The target is a DUF6488 family protein from Hydrogenophaga sp. Its site centres on the strand from serine to alanine that ends in the turn leading to a second strand, with a neighbouring loop and helix along one side. The binder is an antibody Fv.

Target sequence: MTALPRLLLSLALALGGQAALAHTGNCHFHGKTVASATTVTACADERKASLLQAGKLEASWEAVAAPSVTLGAGPKGEEWRVVYDNPRASDPTKRRLFLFFTPQGNFVAANHSGQ

Starting Fv: VH: QVQLVQSGAEVKKPGSSVKVSCKASGGSLSVYGISWVRQAPGQGLEWMGWILPFLDKTNYAQKFQGRVIITADESSNTAYMELNSLKSEDTAVYYCAKLDITFDPSGNIPLAFYFSIWGQGTMVTVSS VL: DIVLTQTPLSLPVSLGDQASISCRSSQSLLLSDGDNYLHWYLQKPGQSPKLLIYKASNRASGVPDRFSGSGSGTDFTLKISRVEAEDLGVYFCSQNLGGNPVTFGAGTKLELK

Computed backbone of the complex, before any changes:
Amino acid sequence: MTALPRLLLSLALALGGQAALAHTGNCHFHGKTVASATTVTACADERKASLLQAGKLEASWEAVAAPSVTLGAGPKGEEWRVVYDNPRASDPTKRRLFLFFTPQGNFVAANHSGQ
Amino acid sequence: QVQLVQSGAEVKKPGSSVKVSCKASGGSLSVYGISWVRQAPGQGLEWMGWILPFLDKTNYAQKFQGRVIITADESSNTAYMELNSLKSEDTAVYYCAKLDITFDPSGNIPLAFYFSIWGQGTMVTVSS
Amino acid sequence: DIVLTQTPLSLPVSLGDQASISCRSSQSLLLSDGDNYLHWYLQKPGQSPKLLIYKASNRASGVPDRFSGSGSGTDFTLKISRVEAEDLGVYFCSQNLGGNPVTFGAGTKLELK
Repeated sequence: MTALPRLLLSLALALGGQAALAHTGNCHFHGKTVASATTVTACADERKASLLQAGKLEASWEAVAAPSVTLGAGPKGEEWRVVYDNPRASDPTKRRLFLFFTPQGNFVAANHSGQ
Repeated sequence: QVQLVQSGAEVKKPGSSVKVSCKASGGSLSVYGISWVRQAPGQGLEWMGWILPFLDKTNYAQKFQGRVIITADESSNTAYMELNSLKSEDTAVYYCAKLDITFDPSGNIPLAFYFSIWGQGTMVTVSS
Repeated sequence: DIVLTQTPLSLPVSLGDQASISCRSSQSLLLSDGDNYLHWYLQKPGQSPKLLIYKASNRASGVPDRFSGSGSGTDFTLKISRVEAEDLGVYFCSQNLGGNPVTFGAGTKLELK
């Protein structure tokens, strides 16, 4: 299975597709450009949905929206931190979900501790 | 490990200019927001301005508008603050600080900032 | 400009005491995202300021759990459950809401009796 390199391409049925438009669900970025907060939020929402579908998050997380989105200092340099808050979480130590991305928007980690 | 290391202390005459440097280590300055804050002897903290190099944006406190220039040089990984037309009231410790920026999740609009990492400070003394 | 008023300006303590520092804002710091954009810094003698608490209640990396922040809207509090010698210094509250100049409170000096 070889994903198309550069992920600048979308799946197209037609002959002659020269350059792909941005495609839904592409959260793999190349180069040094800092991703927008909008892009990172969309990628975080997608990752959260994947975690729900995989059974890694309880169902109450499905309705949780409007995360806090911060570009700031992390242990390995600047990072995006996307934080969801679920007041309905059954375990109060897992009330927050933290998603971390590189400045360029590539996923790094998810956890409930913020570490 | 992110650190900000500032240039050494300076003694200046009134009417002159000073340019303080702030070298970042532990990442590229092109992804950092940098703010400048000063503290006169025995006084509190006074914000001067910030630069967001990745958005190509600067913002200056009204008090310093026209006297302060904040820049970033990606090749040397260094931010600078230049303050012109110095007065004795400009005697202070000048700090650079790295911004953490919270954005509107529906857009790329900065909502708020806080200063996550500070340089060690640079004393600038303005005396005749 | 948003004015931040800190009380008290000087807080003498004995080691092991609880300490409480107030910051009142001239306008609400609660945004539509549900977060309060009020931050606390500690400046120890001879040092630069360091981030202690961000967005009212979140401890910065490496800050001991004896520090806690609370409050909403215009009224905010920093508490230290058991003061240690390393906690002495000047505490500043600060805000930087988009579109407003950054402002700081005047500071609260935590010092030994």

Every structure and binding outcome here is computed, and nothing is measured. Binder residues are marked HC (heavy chain) or LC (light chain), and unmarked residues belong to the target. Numbering is sequential along each chain. Each step mutates the incumbent, the best design so far.

## Step 1: HC F54L+S106N

Here is what HC F54L+S106N does to this binder: it lowers predicted affinity. HC Phe54 in CDR-H2 rests against Val34 and Leu71, whereas leucine only grazes Leu71. HC Val31 also loses its packing on Pro103. In CDR-H3, HC residue 106 stays at the edge of Thr38. Lost hydrophobic contact is the likelier cause, though neither mutation is isolated. The starting design remains the incumbent.

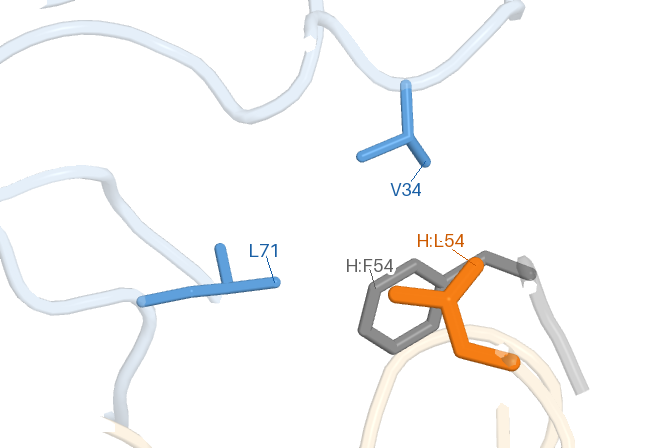
HC F54L beside target Val34 and Leu71, with the old side chain gray, the new one orange and target residues blue. Throughout, dashed lines are the polar contacts of just the one model drawn; only those that persist from model to model count as bonds in the text.

## Step 2: LC N58R

With LC N58R in place, the binder is predicted to bind about as before. LC Asn58 in CDR-L2 hydrogen-bonds to Arg96, and arginine replaces that bond with a nearby like charge. Tolerance of this swap suggests the contact contributes little. The mutation is not kept.

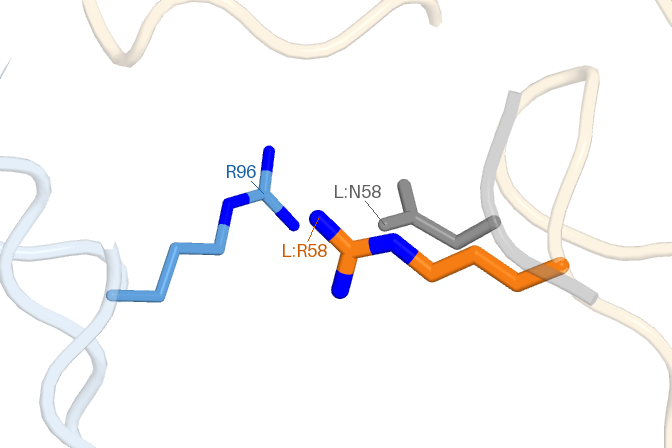
LC N58R beside target Arg96.

## Step 3: HC F103L

For HC F103L, predicted affinity falls sharply relative to the incumbent. HC Phe103 in CDR-H3 lies against Ala37 and Trp80 while its backbone pairs with that of Val69. The leucine variant cannot be placed reliably on the target, so its contacts are unknown. The broad aromatic ring probably anchors the loop in a way leucine cannot. The incumbent stays.

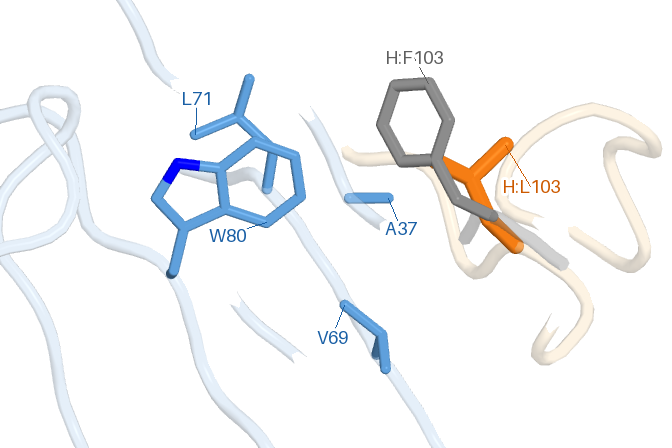
HC F103L among target Ala37, Val69, Leu71 and Trp80.

## Step 4: HC D100M+P105Q

Following HC D100M+P105Q, modelled binding is greatly reduced. In CDR-H3, HC Asp100 sits on Gly72, hydrogen-bonds to the Ala73 backbone and forms a salt bridge with Arg81, while the HC Pro105 backbone bonds to Thr41. The variant has no dependable binding geometry. Losing the carboxylate, the rigidity of proline or both could be responsible, and the pair is dropped.

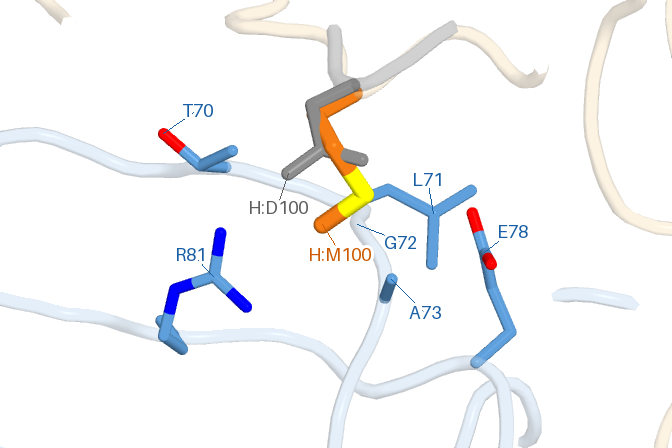
HC D100M laid onto the earlier design's pose, near target Gly72, Ala73, Glu78 and Arg81.

## Step 5: HC G26A

The mutation considered here is HC G26A, and predicted binding holds. HC Gly26 in CDR-H1 only brushes Gly77, and alanine makes no lasting contact, as suits a position on the rim. The incumbent is unchanged.

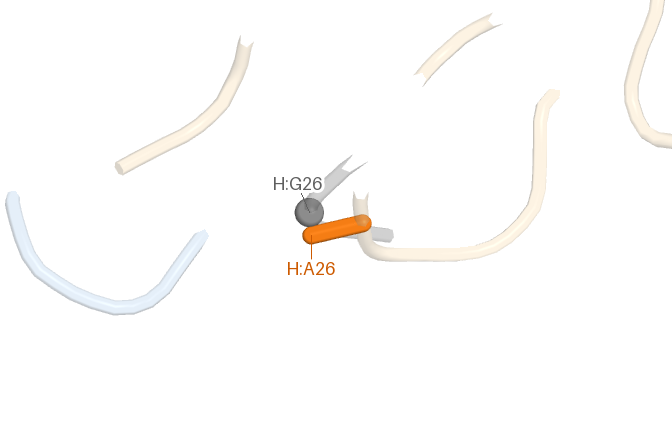
HC G26A, with no target residue close enough to draw.

## Step 6: HC I101L+N108S

If HC I101L+N108S is made, binding is expected to be poorer. Both sit in CDR-H3, where HC residue 101 keeps its backbone bond to Leu71. HC Asn108 leans on Ser36 and hydrogen-bonds to the Ala37 backbone, but serine holds neither contact, perhaps because it is too short. The leucine may also contribute to the loss. Neither is kept.

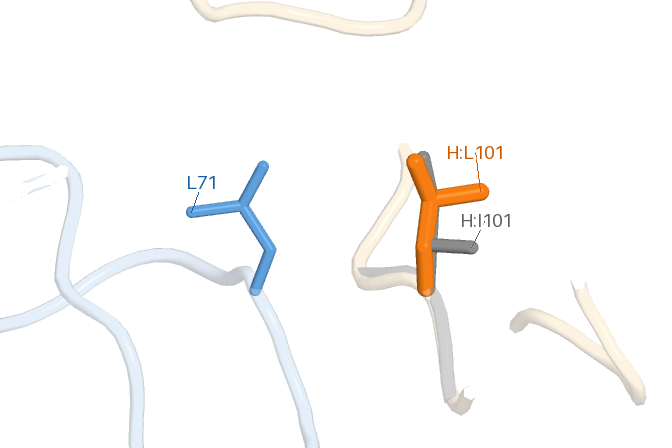
HC I101L beside target Leu71.

## Step 7: HC S116N

What HC S116N does to this binder is leave predicted affinity about unchanged. Serine and asparagine both just skim Ala73 from the end of CDR-H3, so the larger polar group finds no new partner. The incumbent stays.

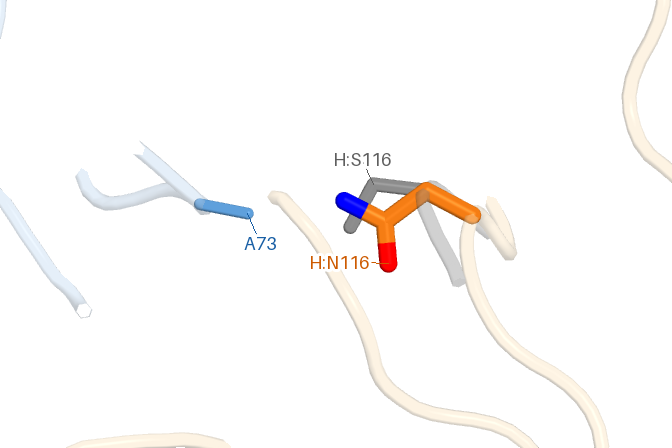
HC S116N beside target Ala73.

## Step 8: HC S30L+F103M

Once HC S30L+F103M is introduced, the binder is predicted to bind far more loosely. HC Ser30 in CDR-H1 starts with only a glancing contact to Val34, while HC Phe103 is seated on Ala37 and Trp80. No trustworthy complex emerges for the variant. Step 3 points to loss of the ring as the likely cause, although a cost from HC Leu30 cannot be excluded. Both are dropped.

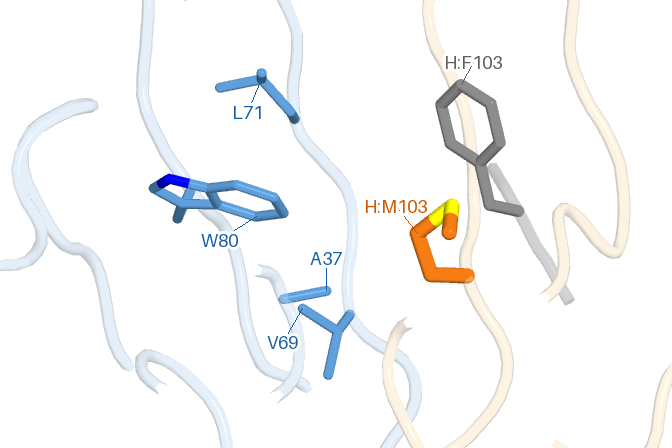
HC F103M among target Ala37, Val69, Leu71 and Trp80.

## Step 9: HC D104F+N108Q

For HC D104F+N108Q, computed affinity falls far below the incumbent's. In CDR-H3, HC residue 104 trades a faint touch on Ala37 for one on Ser68, and HC Gln108 loses asparagine's hold on Ser36 and Ala37. The binder shifts: LC Asp33 settles against Ser68, LC Lys55 loses its hydrogen bond there, and HC Lys98 and HC Asp100 let go of Ala73. Added bulk at either position may displace the loop. The pair is discarded.

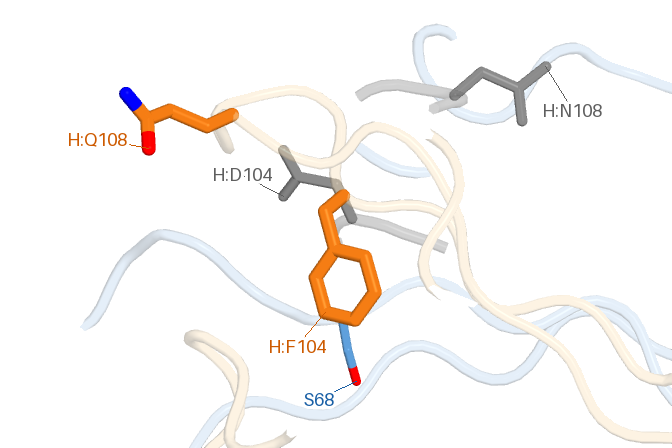
HC D104F+N108Q with target Ser68, the old binder laid onto the new pose.

## Step 10: HC G26Q+K98F

Following HC G26Q+K98F, predicted binding is essentially unaltered. HC Lys98, at the base of CDR-H3, contacts Ala73 and forms a salt bridge with Glu78, while phenylalanine merely grazes Ala73. HC Gln26 brushes the Pro75 to Gly77 loop. Elsewhere, HC Val31 gains Leu71, HC Phe54 loses Val34, and HC Asp100 is no longer close to the like charge of Glu78. Either the salt bridge matters little or other changes offset its loss. The incumbent stays.

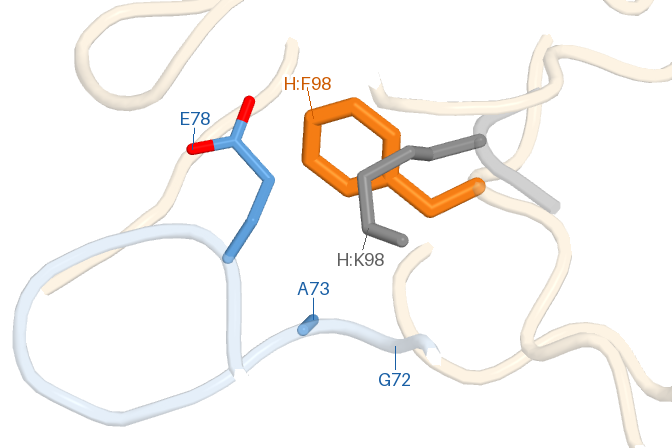
HC K98F near target Gly72, Ala73 and Glu78.

## Step 11: HC K98R

Here the mutation is HC K98R, and modelled binding worsens. Arginine retains the Ala73 packing and the Glu78 salt bridge, and the like-charge contact between HC Asp100 and Glu78 disappears. The contacts do not explain the decline. Lysine is retained.

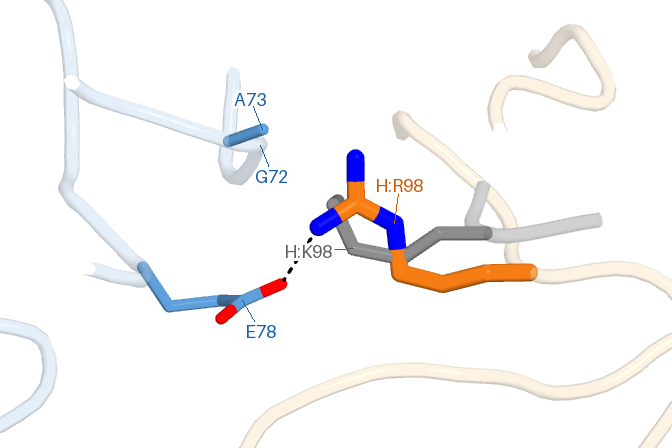
HC K98R near target Gly72, Ala73 and Glu78.

## Step 12: HC D100T

If HC D100T is made, binding is expected to be weaker. Threonine still sits on Gly72 but loses the Arg81 salt bridge and the bond to the Ala73 backbone. HC Lys98 also slips off Ala73. Consistent with step 4, the carboxylate's interactions appear to outweigh any repulsion from Glu78. Aspartate stays.

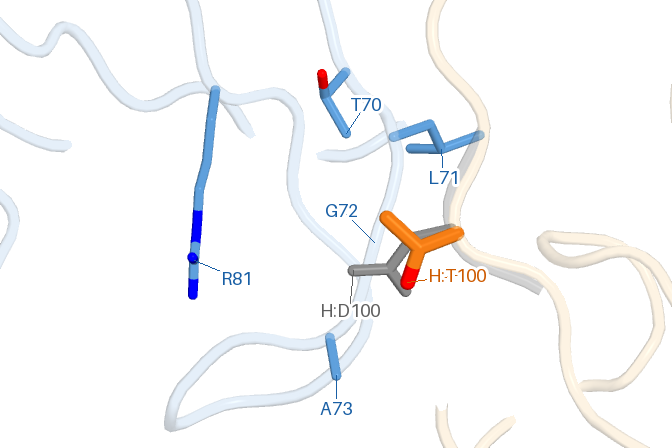
HC D100T near target Thr70 to Ala73 and Arg81.

## Step 13: HC Y32K+N108D

Here is what HC Y32K+N108D does: it raises predicted affinity. In CDR-H1, HC Lys32 lies against Glu78 as tyrosine does, now with a complementary charge, though no salt bridge is seen. HC Asp108 gives up Ser36, keeps the Ala37 backbone bond and adds hydrogen bonds to the backbone and side chain of Thr38. Aspartate is well suited to the exposed amide groups at the start of a helix, which may explain the gain, but the credit cannot be divided. This variant becomes the incumbent.

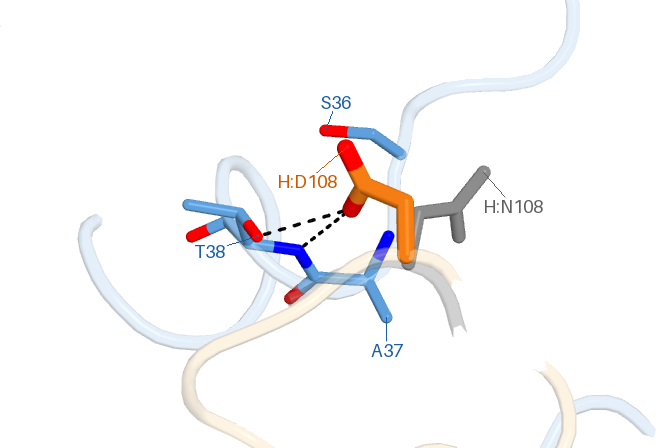
HC N108D beside target Ser36, Ala37 and Thr38.

## Step 14: HC L55Q

With HC L55Q in place, the binder is predicted to bind much as the new incumbent does. Neither side chain at this CDR-H2 position engages the target consistently. HC Pro105 gains packing on Thr41 and HC Asp108 on Ser36, without evident benefit. The mutation is not carried forward.

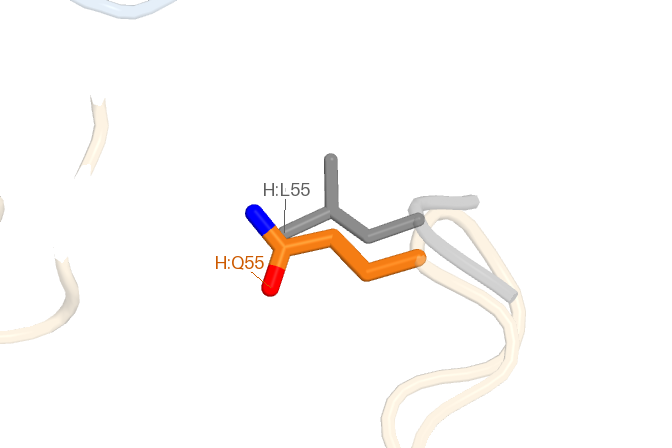
HC L55Q, with no target residue close enough to draw.

## Step 15: HC G107T

For HC G107T, predicted affinity rises relative to the incumbent. Glycine at this CDR-H3 position skims Ala37 and Thr38, and threonine skims only Thr38. The gains lie elsewhere: HC Pro105 nestles against Thr41, HC Asp108 against Thr38, and HC Ser28 bonds to the Glu78 backbone. Replacing flexible glycine with a branched residue may steady the loop against the helix. The variant becomes the incumbent.

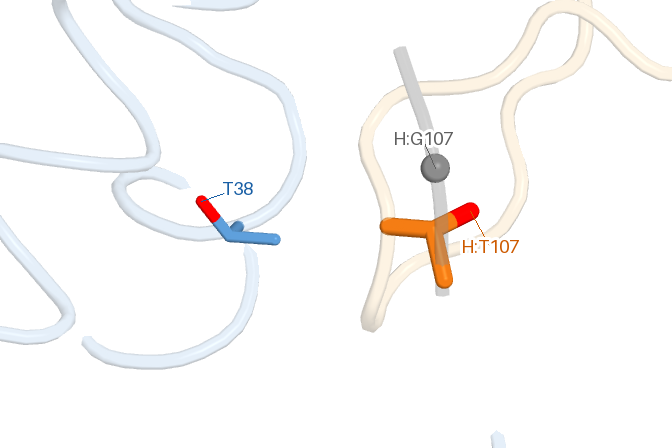
HC G107T beside target Thr38, the old binder laid onto the new pose.

## Step 16: HC I101L+P105V

Following HC I101L+P105V, computed binding is greatly reduced. HC Leu101 preserves the backbone bond to Leu71. HC Val105 keeps proline's packing on Thr41 and adds contact with Val69 and a backbone hydrogen bond to Thr38, while HC Asp108 loses its packing on Thr38. These contacts do not account for so large a drop. Proline may shape the loop, but HC I101L also appears in step 6 and could share the blame. The incumbent stays.

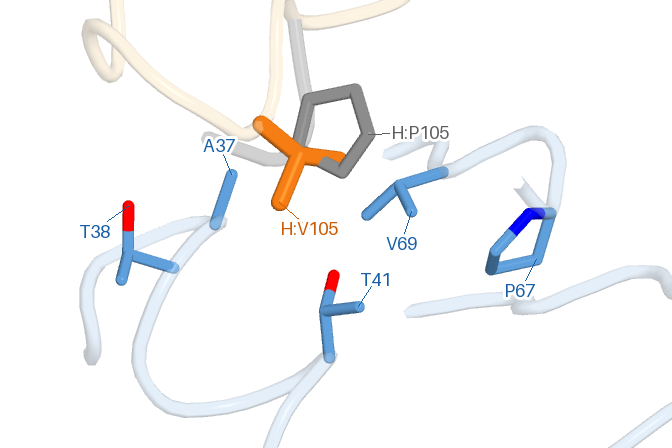
HC P105V among target Ala37, Thr38, Thr41, Pro67 and Val69.

## The resulting design

The best design overall is HC Y32K+G107T+N108D, from step 15. It has a confidently modelled interface and is predicted to bind far better than the start.

Final Fv: VH: QVQLVQSGAEVKKPGSSVKVSCKASGGSLSVKGISWVRQAPGQGLEWMGWILPFLDKTNYAQKFQGRVIITADESSNTAYMELNSLKSEDTAVYYCAKLDITFDPSTDIPLAFYFSIWGQGTMVTVSS VL: DIVLTQTPLSLPVSLGDQASISCRSSQSLLLSDGDNYLHWYLQKPGQSPKLLIYKASNRASGVPDRFSGSGSGTDFTLKISRVEAEDLGVYFCSQNLGGNPVTFGAGTKLELK

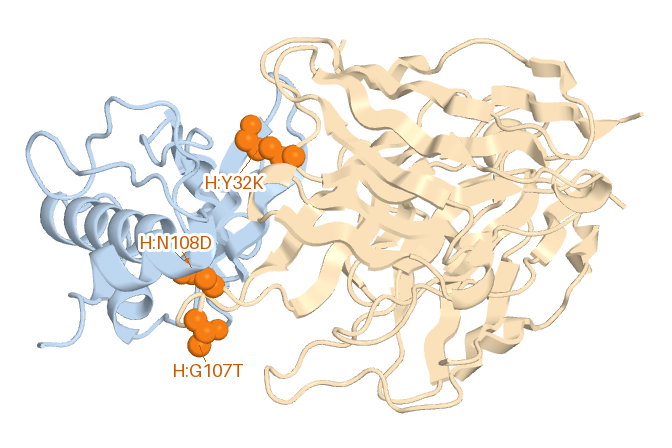
The whole final complex, with the target pale blue, the binder pale orange and side chains that differ from the start as orange spheres.

## What the target wants

The predictions favor a CDR-H3 that pairs its backbone with Val69 and Leu71 through HC Phe103 and HC Ile101. The clearest side-chain preferences are an aromatic ring at HC 103, against Ala37 and Trp80, and aspartate at HC 100, facing Arg81 and the Ala73 backbone. Threonine is favored over glycine at HC 107.

On the weaker evidence of paired mutations, the predictions also favor aspartate at HC 108 against Ala37 and Thr38, lysine at HC 32 beside Glu78, phenylalanine at HC 54 over Val34 and Leu71, and keeping HC Ile101 and HC Pro105. The changes tried at HC 26, HC 55, HC 116 and LC 58 make little predicted difference.

The models argue against leucine or methionine at HC 103, neutral replacements for HC Asp100 and arginine at HC 98. Less certainly, they disfavor serine or glutamine at HC 108 and a bulky aromatic at HC 104.